Substitutions in a minibinder against a Streptomyces SUKH-3 domain protein

A leucine on a strand of the target, a SUKH-3 domain containing protein from Streptomyces, offers both its side chain and its backbone to an 84-residue minibinder. Beside it lie a tyrosine and a loop bearing an arginine. All structures and binding outcomes here are computational predictions, and none has been measured.

Target sequence: MGVGRSRLSASEWLVENGWFPGRDIGEQAQELINFRLQDAERQGYPLTPFGKAVEIVHSYGLLELPHPRAQGRSLVMDPKARHEGDVEEIAELAANLGQLLFPVGYETADLSLLLVDEGERFFYLHHTGSYYVGAGVDDMFARFIDNVSIVDAEDFFVE

Starting binder: MSRRRRKKLKLTNLLVDPKGEYLVKISFENPETEEFEALVGVRVDPNDPSKAKFSGKDLTEEQKEKLVRYVLEGKPELLEEILE

In silico complex, binder last:
């Protein structure tokens, strides 16, 4: 780990990649959300676009955020990333967490979906399992760029 | 993510990216370390499969053609030929 320029804060990294305070993609956010809702209805498992999810899509939607040091690893903040059967898996995870979930993007190296819950916690959904990746959007981005080890989502399940 | 959580011998994930392209990553559990190792990745535009892009292990042209067919057709026997 270098000193100075090579160690970016999450804020600096976001700004370098097109984010700014107050960013709002407006009607594009509604289009992304509506697409995902329609696809979820087709799959038979409706999604709910709760307030935190809507805020994330408005502020960060459509950003492509390359990891500053790991080549080929990016977060793509586009809820349209999906796979067949994913909303059933999202519903199962949501039930285990006791919270609604909404997909807000994906991570490109492992092809993990990035989900947010009502408390603004973030999770990866991957075919090997589900993983916690941060509490609050700033924490999630900081953990991503610092390569903080992900944690099993089971640690957060309700009884 | 710990290596004890990767118990499957073969894992394949297909994602449709926001532009409608198919992304596949093929990962296998290394039996000596019990860790999953990504061997290959492929991105296929279903409207122009001849422009598929590959990453990871070097593949012959025949293997590349079979991987693209796997992405489009989903037949698991095509993966066996690639792994040999």
């Amino acid at each position: 780990m270098g000193v100075g320029r090579s160690r970016l804060s999450a804020s600096e990294w976001l700004v370098e990649n097109g984010w700014f305070p107050g960013r709002d993609i407006g009607e594009q956010a509604q289009e992304l959300i509506n697409f995902r809702l329609q696809d979820a209805e087709r799959q038979g498992y409706p999604l709910t676009p709760f307030g935190k999810a809507v805020e994330i899509v408005h502020s960060y939607g459509l950003l492509e955020l390359p990891h500053p040091r790991a080549q080929g690893r990016s977060l793509v903040m586009d809820p349209k990333a999906r796979h067949e059967g994913d909303v059933e898996e999202i519903a199962e995870l949501a039930a285990n967490l006791g919270q609604l979930l909404f997909p807000v993007g994906y991570e490109t190296a492992d092809l993990s979906l990035l989900l947010v819950d009502e408390g603004e916690r973030f999770f990866y959904l991957h075919h090997t399992g589900s993983y916690y990746v941060g509490a609050g959007v700033d924490d999630m981005f900081a953990r991503f760029i610092d390569n903080v080890s992900i944690v099993d989502a089971e640690d957060f399940f309700v009884e | 993510m710990s290596r004890r959580r990767r118990k499957k011998l073969k894992l394949t994930n297909l994602l449709v990216d926001p532009k409608g392209e198919y992304l596949v990553k093929i990962s296998f559990e290394n039996p000596e370390t019990e860790e999953f190792e990504a061997l290959v990745g492929v991105r296929v535009d279903p409207n122009d499969p001849s422009k598929a892009k590959f990453s990871g292990k070097d593949l012959t042209e025949e293997q590349k053609e079979k991987l693209v067919r796997y992405v489009l057709e989903g037949k698991p026997e095509l993966l066996e030929e690639i792994l040999e």

Every substitution is made in the binder. Each design is built on and compared with the template, meaning the best design so far, which at first is the starting binder.

On the binder's second strand, Val24 grazes target Leu111, while Lys25 rests against target Ala109 and Leu111 and hydrogen-bonds to the Ala109 backbone. Were the binder to carry p.Val24Glu/p.Lys25Tyr, how would it fare? Likely far worse than the template. No reliable bound arrangement emerges. Losing the lysine's hydrogen bond or adding a negative charge could each be responsible.

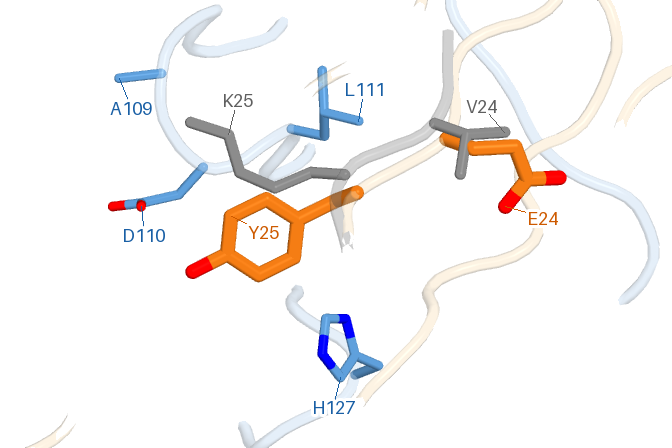
The substitutions p.Val24Glu/p.Lys25Tyr are laid onto the template's pose, with old side chains gray, new ones orange, and target Ala109, Asp110, Leu111 and His127 blue. Here and below, any dashes link polar atoms that lie close in one sampled model; a bond that most other predictions lack is treated as absent in the text.

Binder Val16, on the first strand, lies against target Arg82 and pairs with it backbone to backbone. Is p.Val16Trp positive, negative or null for predicted affinity? Negative, most likely. The binder's placement becomes uncertain, perhaps because a bulky indole suits this close pairing less than a compact, strand-favoring valine.

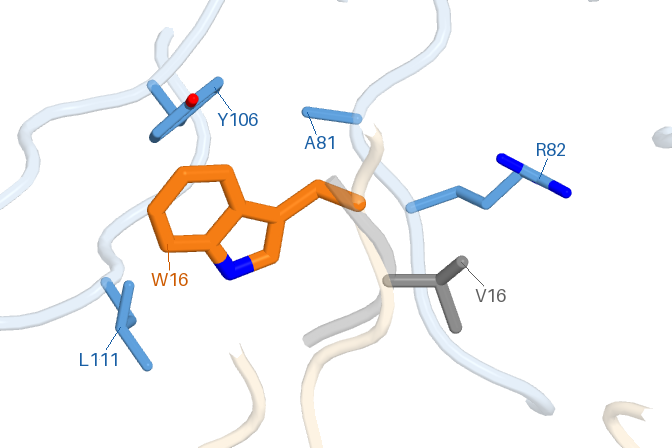
The substitution p.Val16Trp is shown with target Ala81, Arg82, Tyr106 and Leu111.

Does p.Lys25Ile, replacing the lysine that meets target Ala109 and Leu111, weaken or strengthen the grip? It is predicted to weaken it. The complex cannot be modelled with confidence. An isoleucine side chain cannot hydrogen-bond to the Ala109 backbone, and this template may depend on that link.

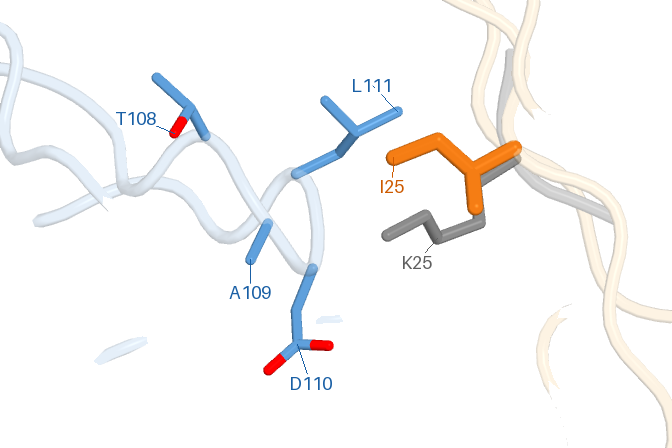
The substitution p.Lys25Ile is overlaid on the template's pose near target Ala109, Asp110 and Leu111.

Pro18, in a binder loop, nestles against target Asp78, Ala81 and Tyr106. With p.Pro18Lys, is binding tightened or loosened? Loosened, by the look of the prediction, which finds no dependable docking. Proline probably supplies a snug fit and a rigid turn that flexible lysine lacks, even with an aspartate nearby to attract it.

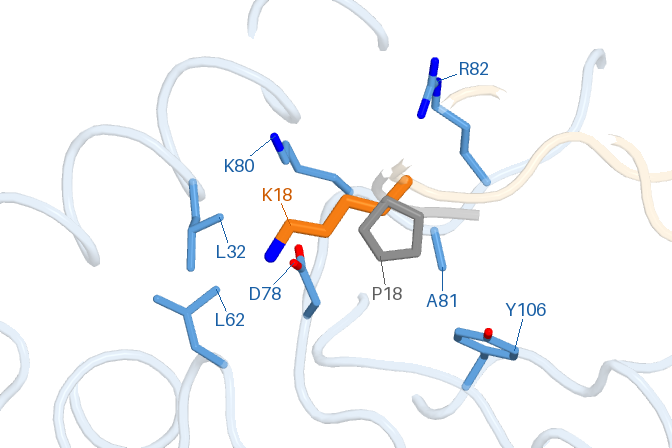
The substitution p.Pro18Lys is placed on the template's pose among target Asp78, Lys80, Ala81 and Tyr106.

Binder Leu23, on the second strand, leans on target Leu111. How would a design with p.Leu23Asp fare? Likely worse than the template. Its position on the target is unresolved, but a charged carboxylate is plausibly a poor partner for a leucine, since it must shed water and gets little in return.

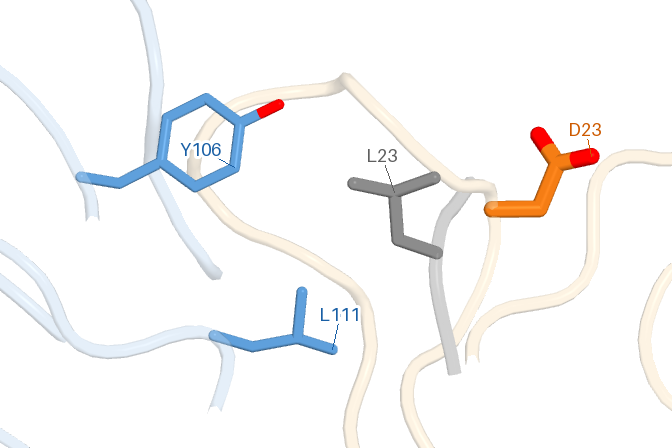
The substitution p.Leu23Asp is superimposed on the template's pose beside target Tyr106 and Leu111.

Asp17, on the binder's first strand, only brushes target Arg82 and Tyr106. How does p.Asp17Leu rate for predicted affinity? Negative, most likely. There is no trustworthy bound model, and such faint contacts do not explain the loss. The aspartate may help shape the turn that follows it.

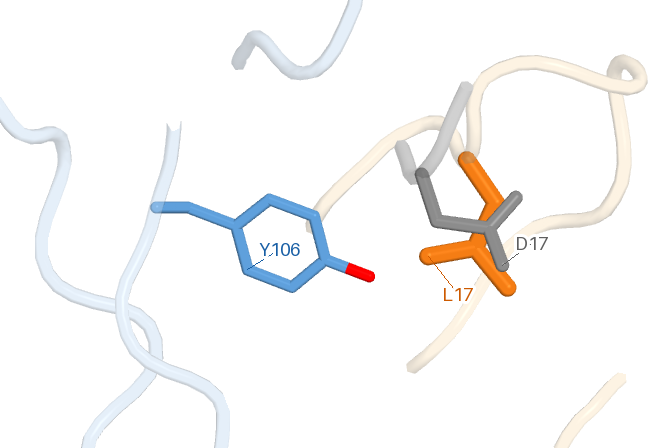
The substitution p.Asp17Leu appears beside target Tyr106.

Binder Pro18 meets target Asp78, Ala81 and Tyr106, and binder Leu23 meets target Leu111. Does p.Pro18Glu/p.Leu23Asp weaken or strengthen the grip? It weakens the computed grip and leaves the docking unsettled. Since p.Leu23Asp is unfavorable alone, the glutamate's share is unknown, although target Asp78 could repel it.

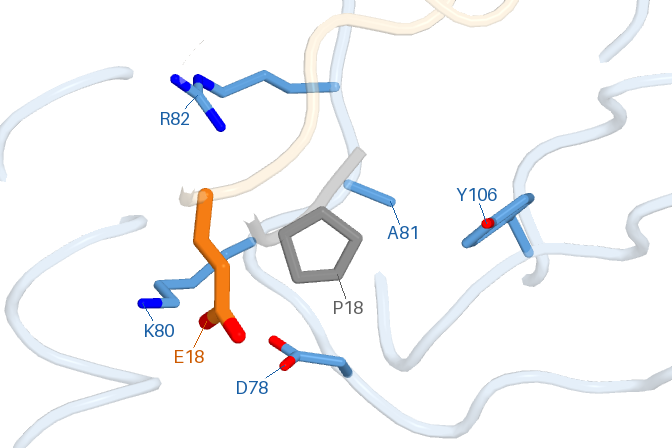
The substitution p.Pro18Glu is laid onto the template's pose near target Asp78, Ala81 and Tyr106.

Binder Leu14, in a loop, skims target His83, and binder Val16 pairs with target Arg82. With p.Leu14Tyr/p.Val16Leu, is binding tightened or loosened? Loosened, according to the prediction, with no convincing placement. Leucine favors strands less than valine does and tyrosine adds bulk, so either might disturb the pairing.

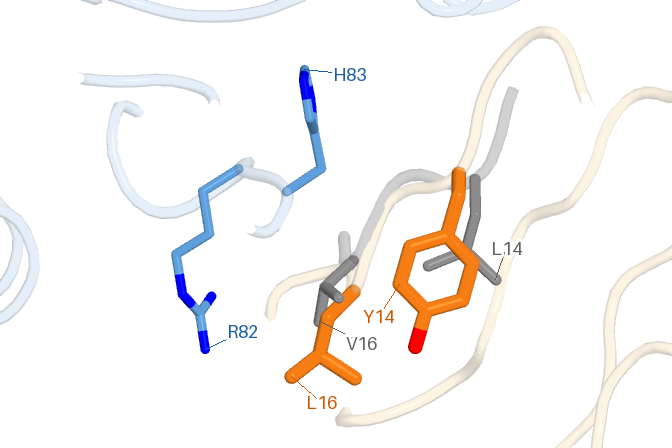
The substitutions p.Leu14Tyr/p.Val16Leu are shown with target Arg82 and His83.

In the loop before the binder's first strand, Lys10 has no lasting target contact and Thr12 just reaches target His127. Were the binder to carry p.Lys10Glu/p.Thr12Ser, how would it fare? Likely far better, and this design becomes the template. Glu10 and Ser12 both settle against target His127. Binder Asn13 now touches and hydrogen-bonds to target His83, and binder Asp17 meets target Tyr106, although binder Leu15 loses target Leu111. Less positive charge in this very basic stretch, a smaller residue at position 12, or both may let the loop sit closer.

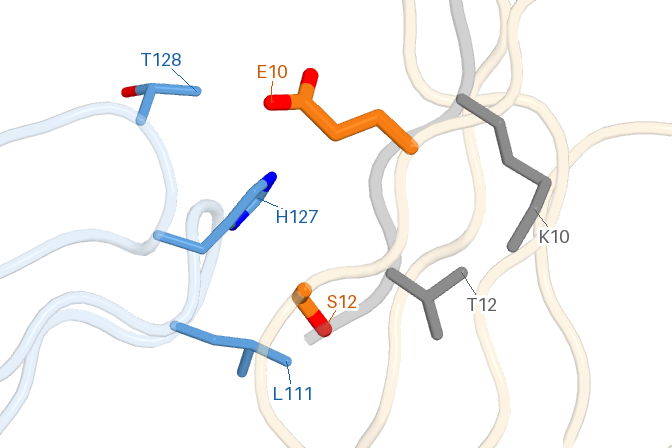
The substitutions p.Lys10Glu/p.Thr12Ser appear with target Leu111, His127 and Thr128.

Binder Leu15, on the first strand, rests on target Tyr106, while Lys19, in a binder loop, has no regular partner. Is p.Leu15Tyr/p.Lys19Ala positive, negative or null for predicted affinity? Negative, most likely. Tyr15 spreads across target Arg82, His83, Tyr106, Leu111, Ser112 and Leu113, hydrogen-bonding to the backbones of both leucines. However, binder Glu10 loses target His127, and binder Asp17 and Leu23 lose target Tyr106. The ring may gain its contacts at its neighbors' expense, though the alanine could also contribute.

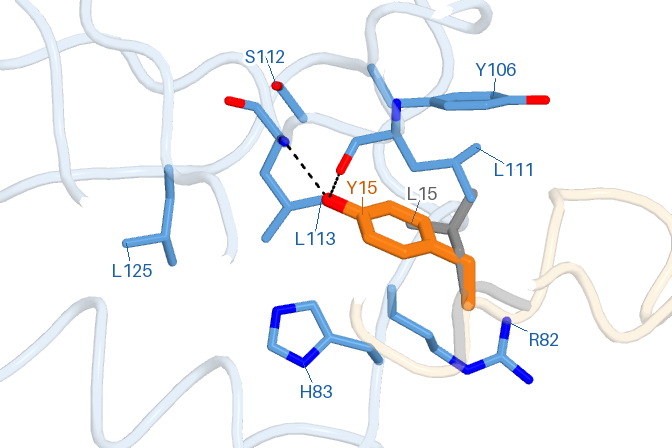
The substitution p.Leu15Tyr is shown among target Arg82, His83, Tyr106, Leu111 and Leu113.

Binder Lys25 still hydrogen-bonds to the target Ala109 backbone and lies against target Leu111. On this template, does p.Lys25Ile weaken or strengthen the grip? It is predicted to strengthen it, and the substitution is kept. Ile25 fits against target Asp110 and Leu111, while binder Asp17 slips off target Tyr106. The same substitution hurts the starting binder, so context matters. With Glu10 and Ser12 in place, the binder can perhaps afford to trade a hydrogen bond for nonpolar contact.

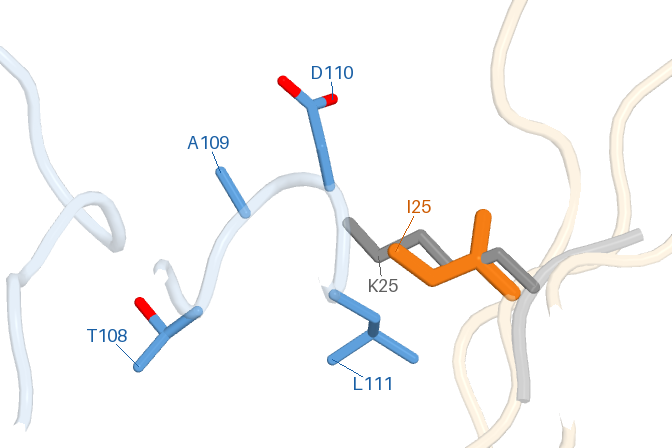
The substitution p.Lys25Ile appears with target Thr108, Ala109, Asp110 and Leu111.

Binder Leu15 now touches target Tyr106 and Leu111, and binder Pro18 sits among target Asp78, Lys80, Ala81 and Tyr106. With p.Leu15Gln/p.Pro18Trp, is binding tightened or loosened? Greatly loosened in the prediction, which yields no credible complex. A polar amide on the nonpolar patch and an oversized ring in the proline's niche are both plausible causes.

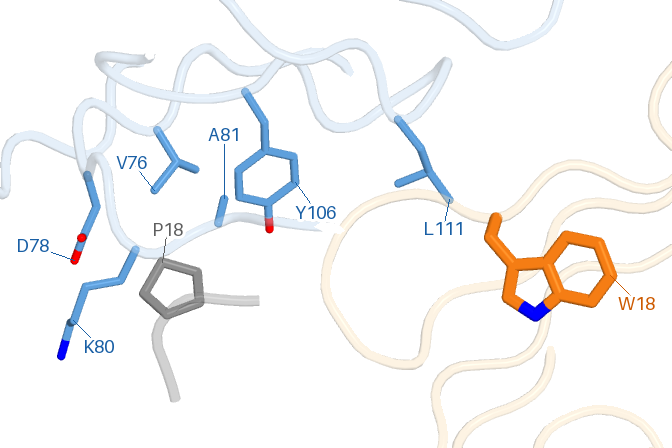
The substitution p.Pro18Trp is overlaid on the template's pose among target Asp78, Lys80, Ala81 and Tyr106.

Asn13, in a binder loop, lies against target His83. How would p.Asn13Pro fare? Likely on par with the template, which stays unchanged. Pro13 touches target His83 and His127, binder Ser27 hydrogen-bonds to target His127, and binder Asp17 and Phe36 meet target Tyr106 and Thr128 respectively. Why these added contacts bring no clear gain is not evident.

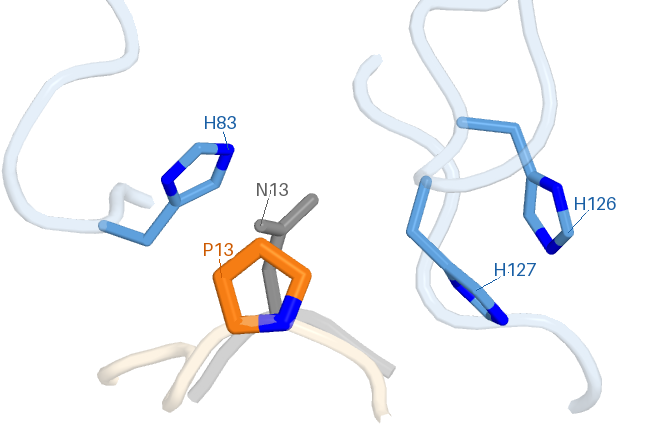
The substitution p.Asn13Pro is shown with target His83, His126 and His127.

Binder Val24 makes only glancing contact with target Leu111. How does p.Val24Phe rate for predicted affinity? Positive, most likely, and it joins the template. Phe24 also merely grazes Leu111, while binder Phe36 gains target Thr128 and binder Glu10 leaves target His127. Direct contact does not explain the benefit, so the ring may act by adjusting the binder's own sheet.

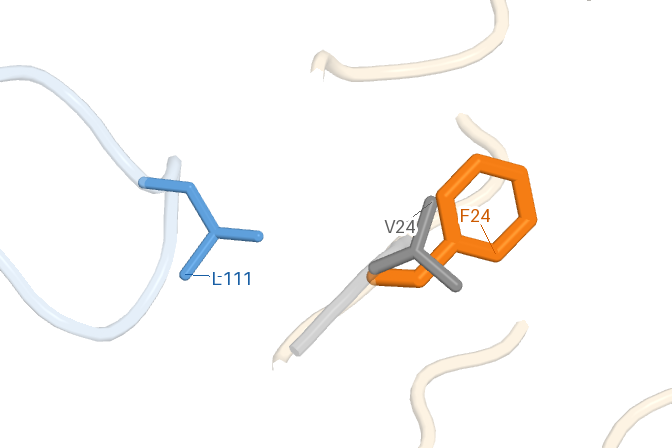
The substitution p.Val24Phe appears beside target Leu111.

Binder Leu14 brushes target Arg82 and His83, and binder Leu15 rests on target Tyr106. Does p.Leu14Ala/p.Leu15Phe weaken or strengthen the grip? It weakens the modelled grip. Ala14 touches target Glu84 and pairs with its backbone, and Phe15 contacts target Ala81, His83, Tyr106 and Leu111. The binder shifts, and its Ser12 gains a backbone hydrogen bond with target His127, but its Asn13, Leu23 and Ile25 lose target His83, Tyr106 and Asp110 respectively. The shift seems to cost more than it brings, and either substitution could drive it.

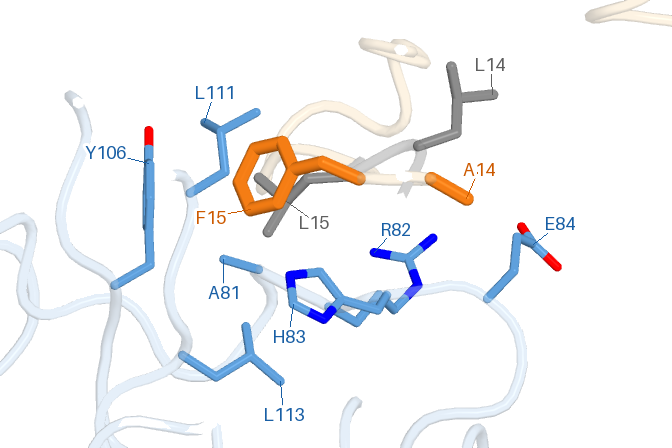
The substitutions p.Leu14Ala/p.Leu15Phe are shown with target Ala81, His83, Glu84, Tyr106 and Leu111.

Binder loop residues Leu11 and Ser12 both meet target His127, the leucine only faintly. With p.Leu11Ala/p.Ser12Ala, is binding tightened or loosened? Loosened a great deal, by the look of the prediction. Ala11 has no stable contact, Ala12 hardly reaches His127, and binder Asn13 moves from target His83 to His127. The loop may need the serine's hydroxyl, the leucine's bulk or both to stay seated.

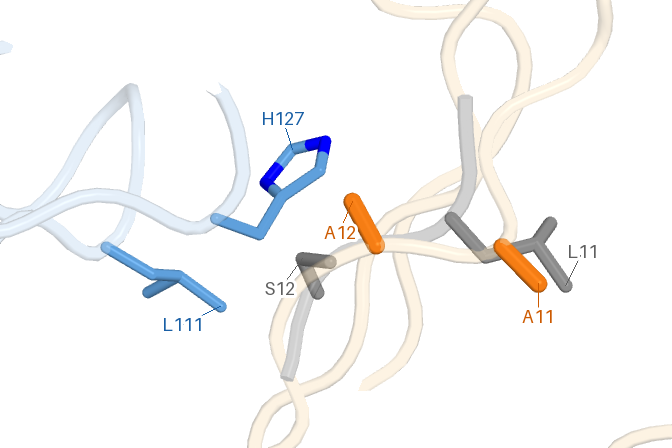
The substitutions p.Leu11Ala/p.Ser12Ala appear with target Leu111 and His127.

Binder Asn13 touches target His83, and Phe36, on the binder's third strand, touches target Thr128. Were the binder to carry p.Asn13Pro/p.Phe36Tyr, how would it fare? Likely better than the template, and both substitutions are kept. Pro13 spans target His83 and His127, Tyr36 stays on Thr128, and binder Ser27 hydrogen-bonds to target His127. The proline's neutral result alone hints at a role for the tyrosine, but that template lacks Phe24, so the credit cannot be assigned.

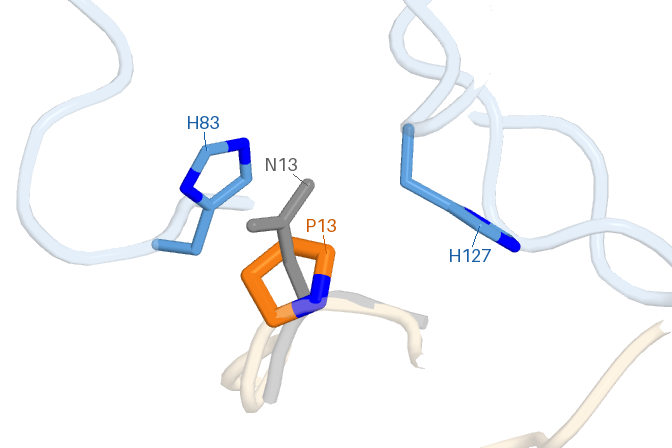
The substitution p.Asn13Pro is shown with target His83 and His127.

Binder Leu11 skims target His127, and binder Asp17 skims target Arg82 and Tyr106. Is p.Leu11Met/p.Asp17Leu positive, negative or null for predicted affinity? Strongly negative, most likely. Met11 remains marginal and Leu17 settles on target Tyr106, while binder Leu23 loses that tyrosine and binder Leu15 gains target Arg82. Leu17 may displace a more useful contact or unsettle the turn, in keeping with its earlier result, though the methionine may share the blame.

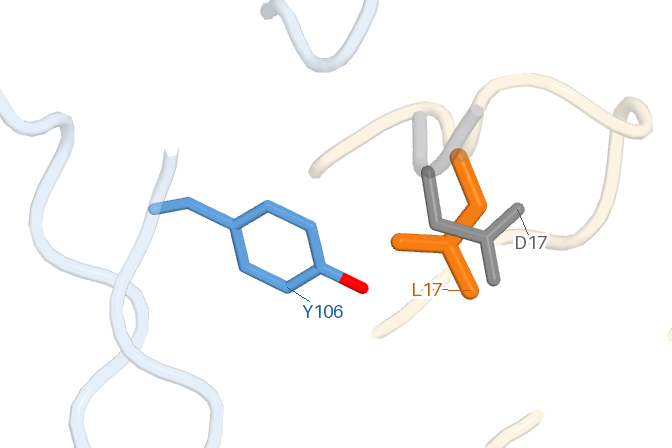
The substitution p.Asp17Leu is drawn next to target Tyr106.

The best design overall carries p.Lys10Glu/p.Thr12Ser/p.Asn13Pro/p.Val24Phe/p.Lys25Ile/p.Phe36Tyr. It is predicted to bind far better than the starting binder, and its interface is modelled with confidence.

Final binder: MSRRRRKKLELSPLLVDPKGEYLFIISFENPETEEYEALVGVRVDPNDPSKAKFSGKDLTEEQKEKLVRYVLEGKPELLEEILE

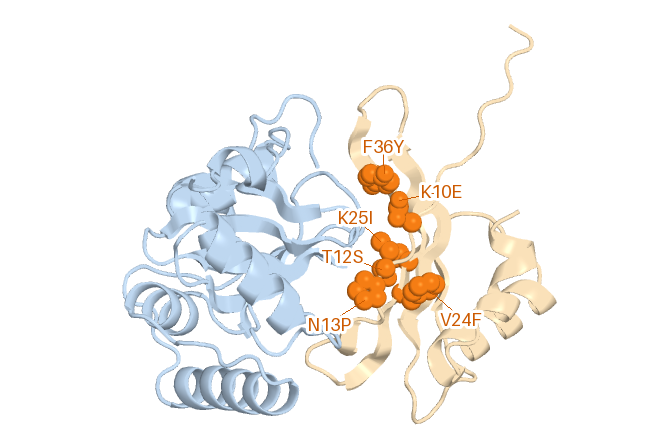
The whole final complex shows the target in pale blue and the binder in pale orange, with side chains that differ from the start as orange spheres.

The predictions favor a binder that covers target Tyr106 and Leu111 with medium-sized aliphatic side chains. Its Leu15 and Leu23 touch both, and its Ile25 reaches from target Leu111 to Asp110 and His127, though that isoleucine helps only once Glu10 and Ser12 are present. Along the target loop from Asp78 to Arg82, they favor compact binder residues, with Val16 pairing backbones and Pro18 filling the niche.

Around target His83, His127 and Thr128, the predictions favor an acidic residue at binder position 10 together with a small polar one at 12, the pair behind the largest gain. Binder Pro13 and Tyr36 help as a pair, and binder Ser27 supplies a hydrogen bond. Phenylalanine at binder position 24 and aspartate at 17 are preferred despite scant target contact.

The predictions disfavor aspartate at binder position 23, leucine at 17, larger residues at 16 and every replacement tried for Pro18. Designs with aromatic or polar residues at 15, or alanines at 11 and 12, also fare worse, although these are seen only in paired substitutions. Added contacts do not by themselves improve predicted binding, especially when they displace existing ones.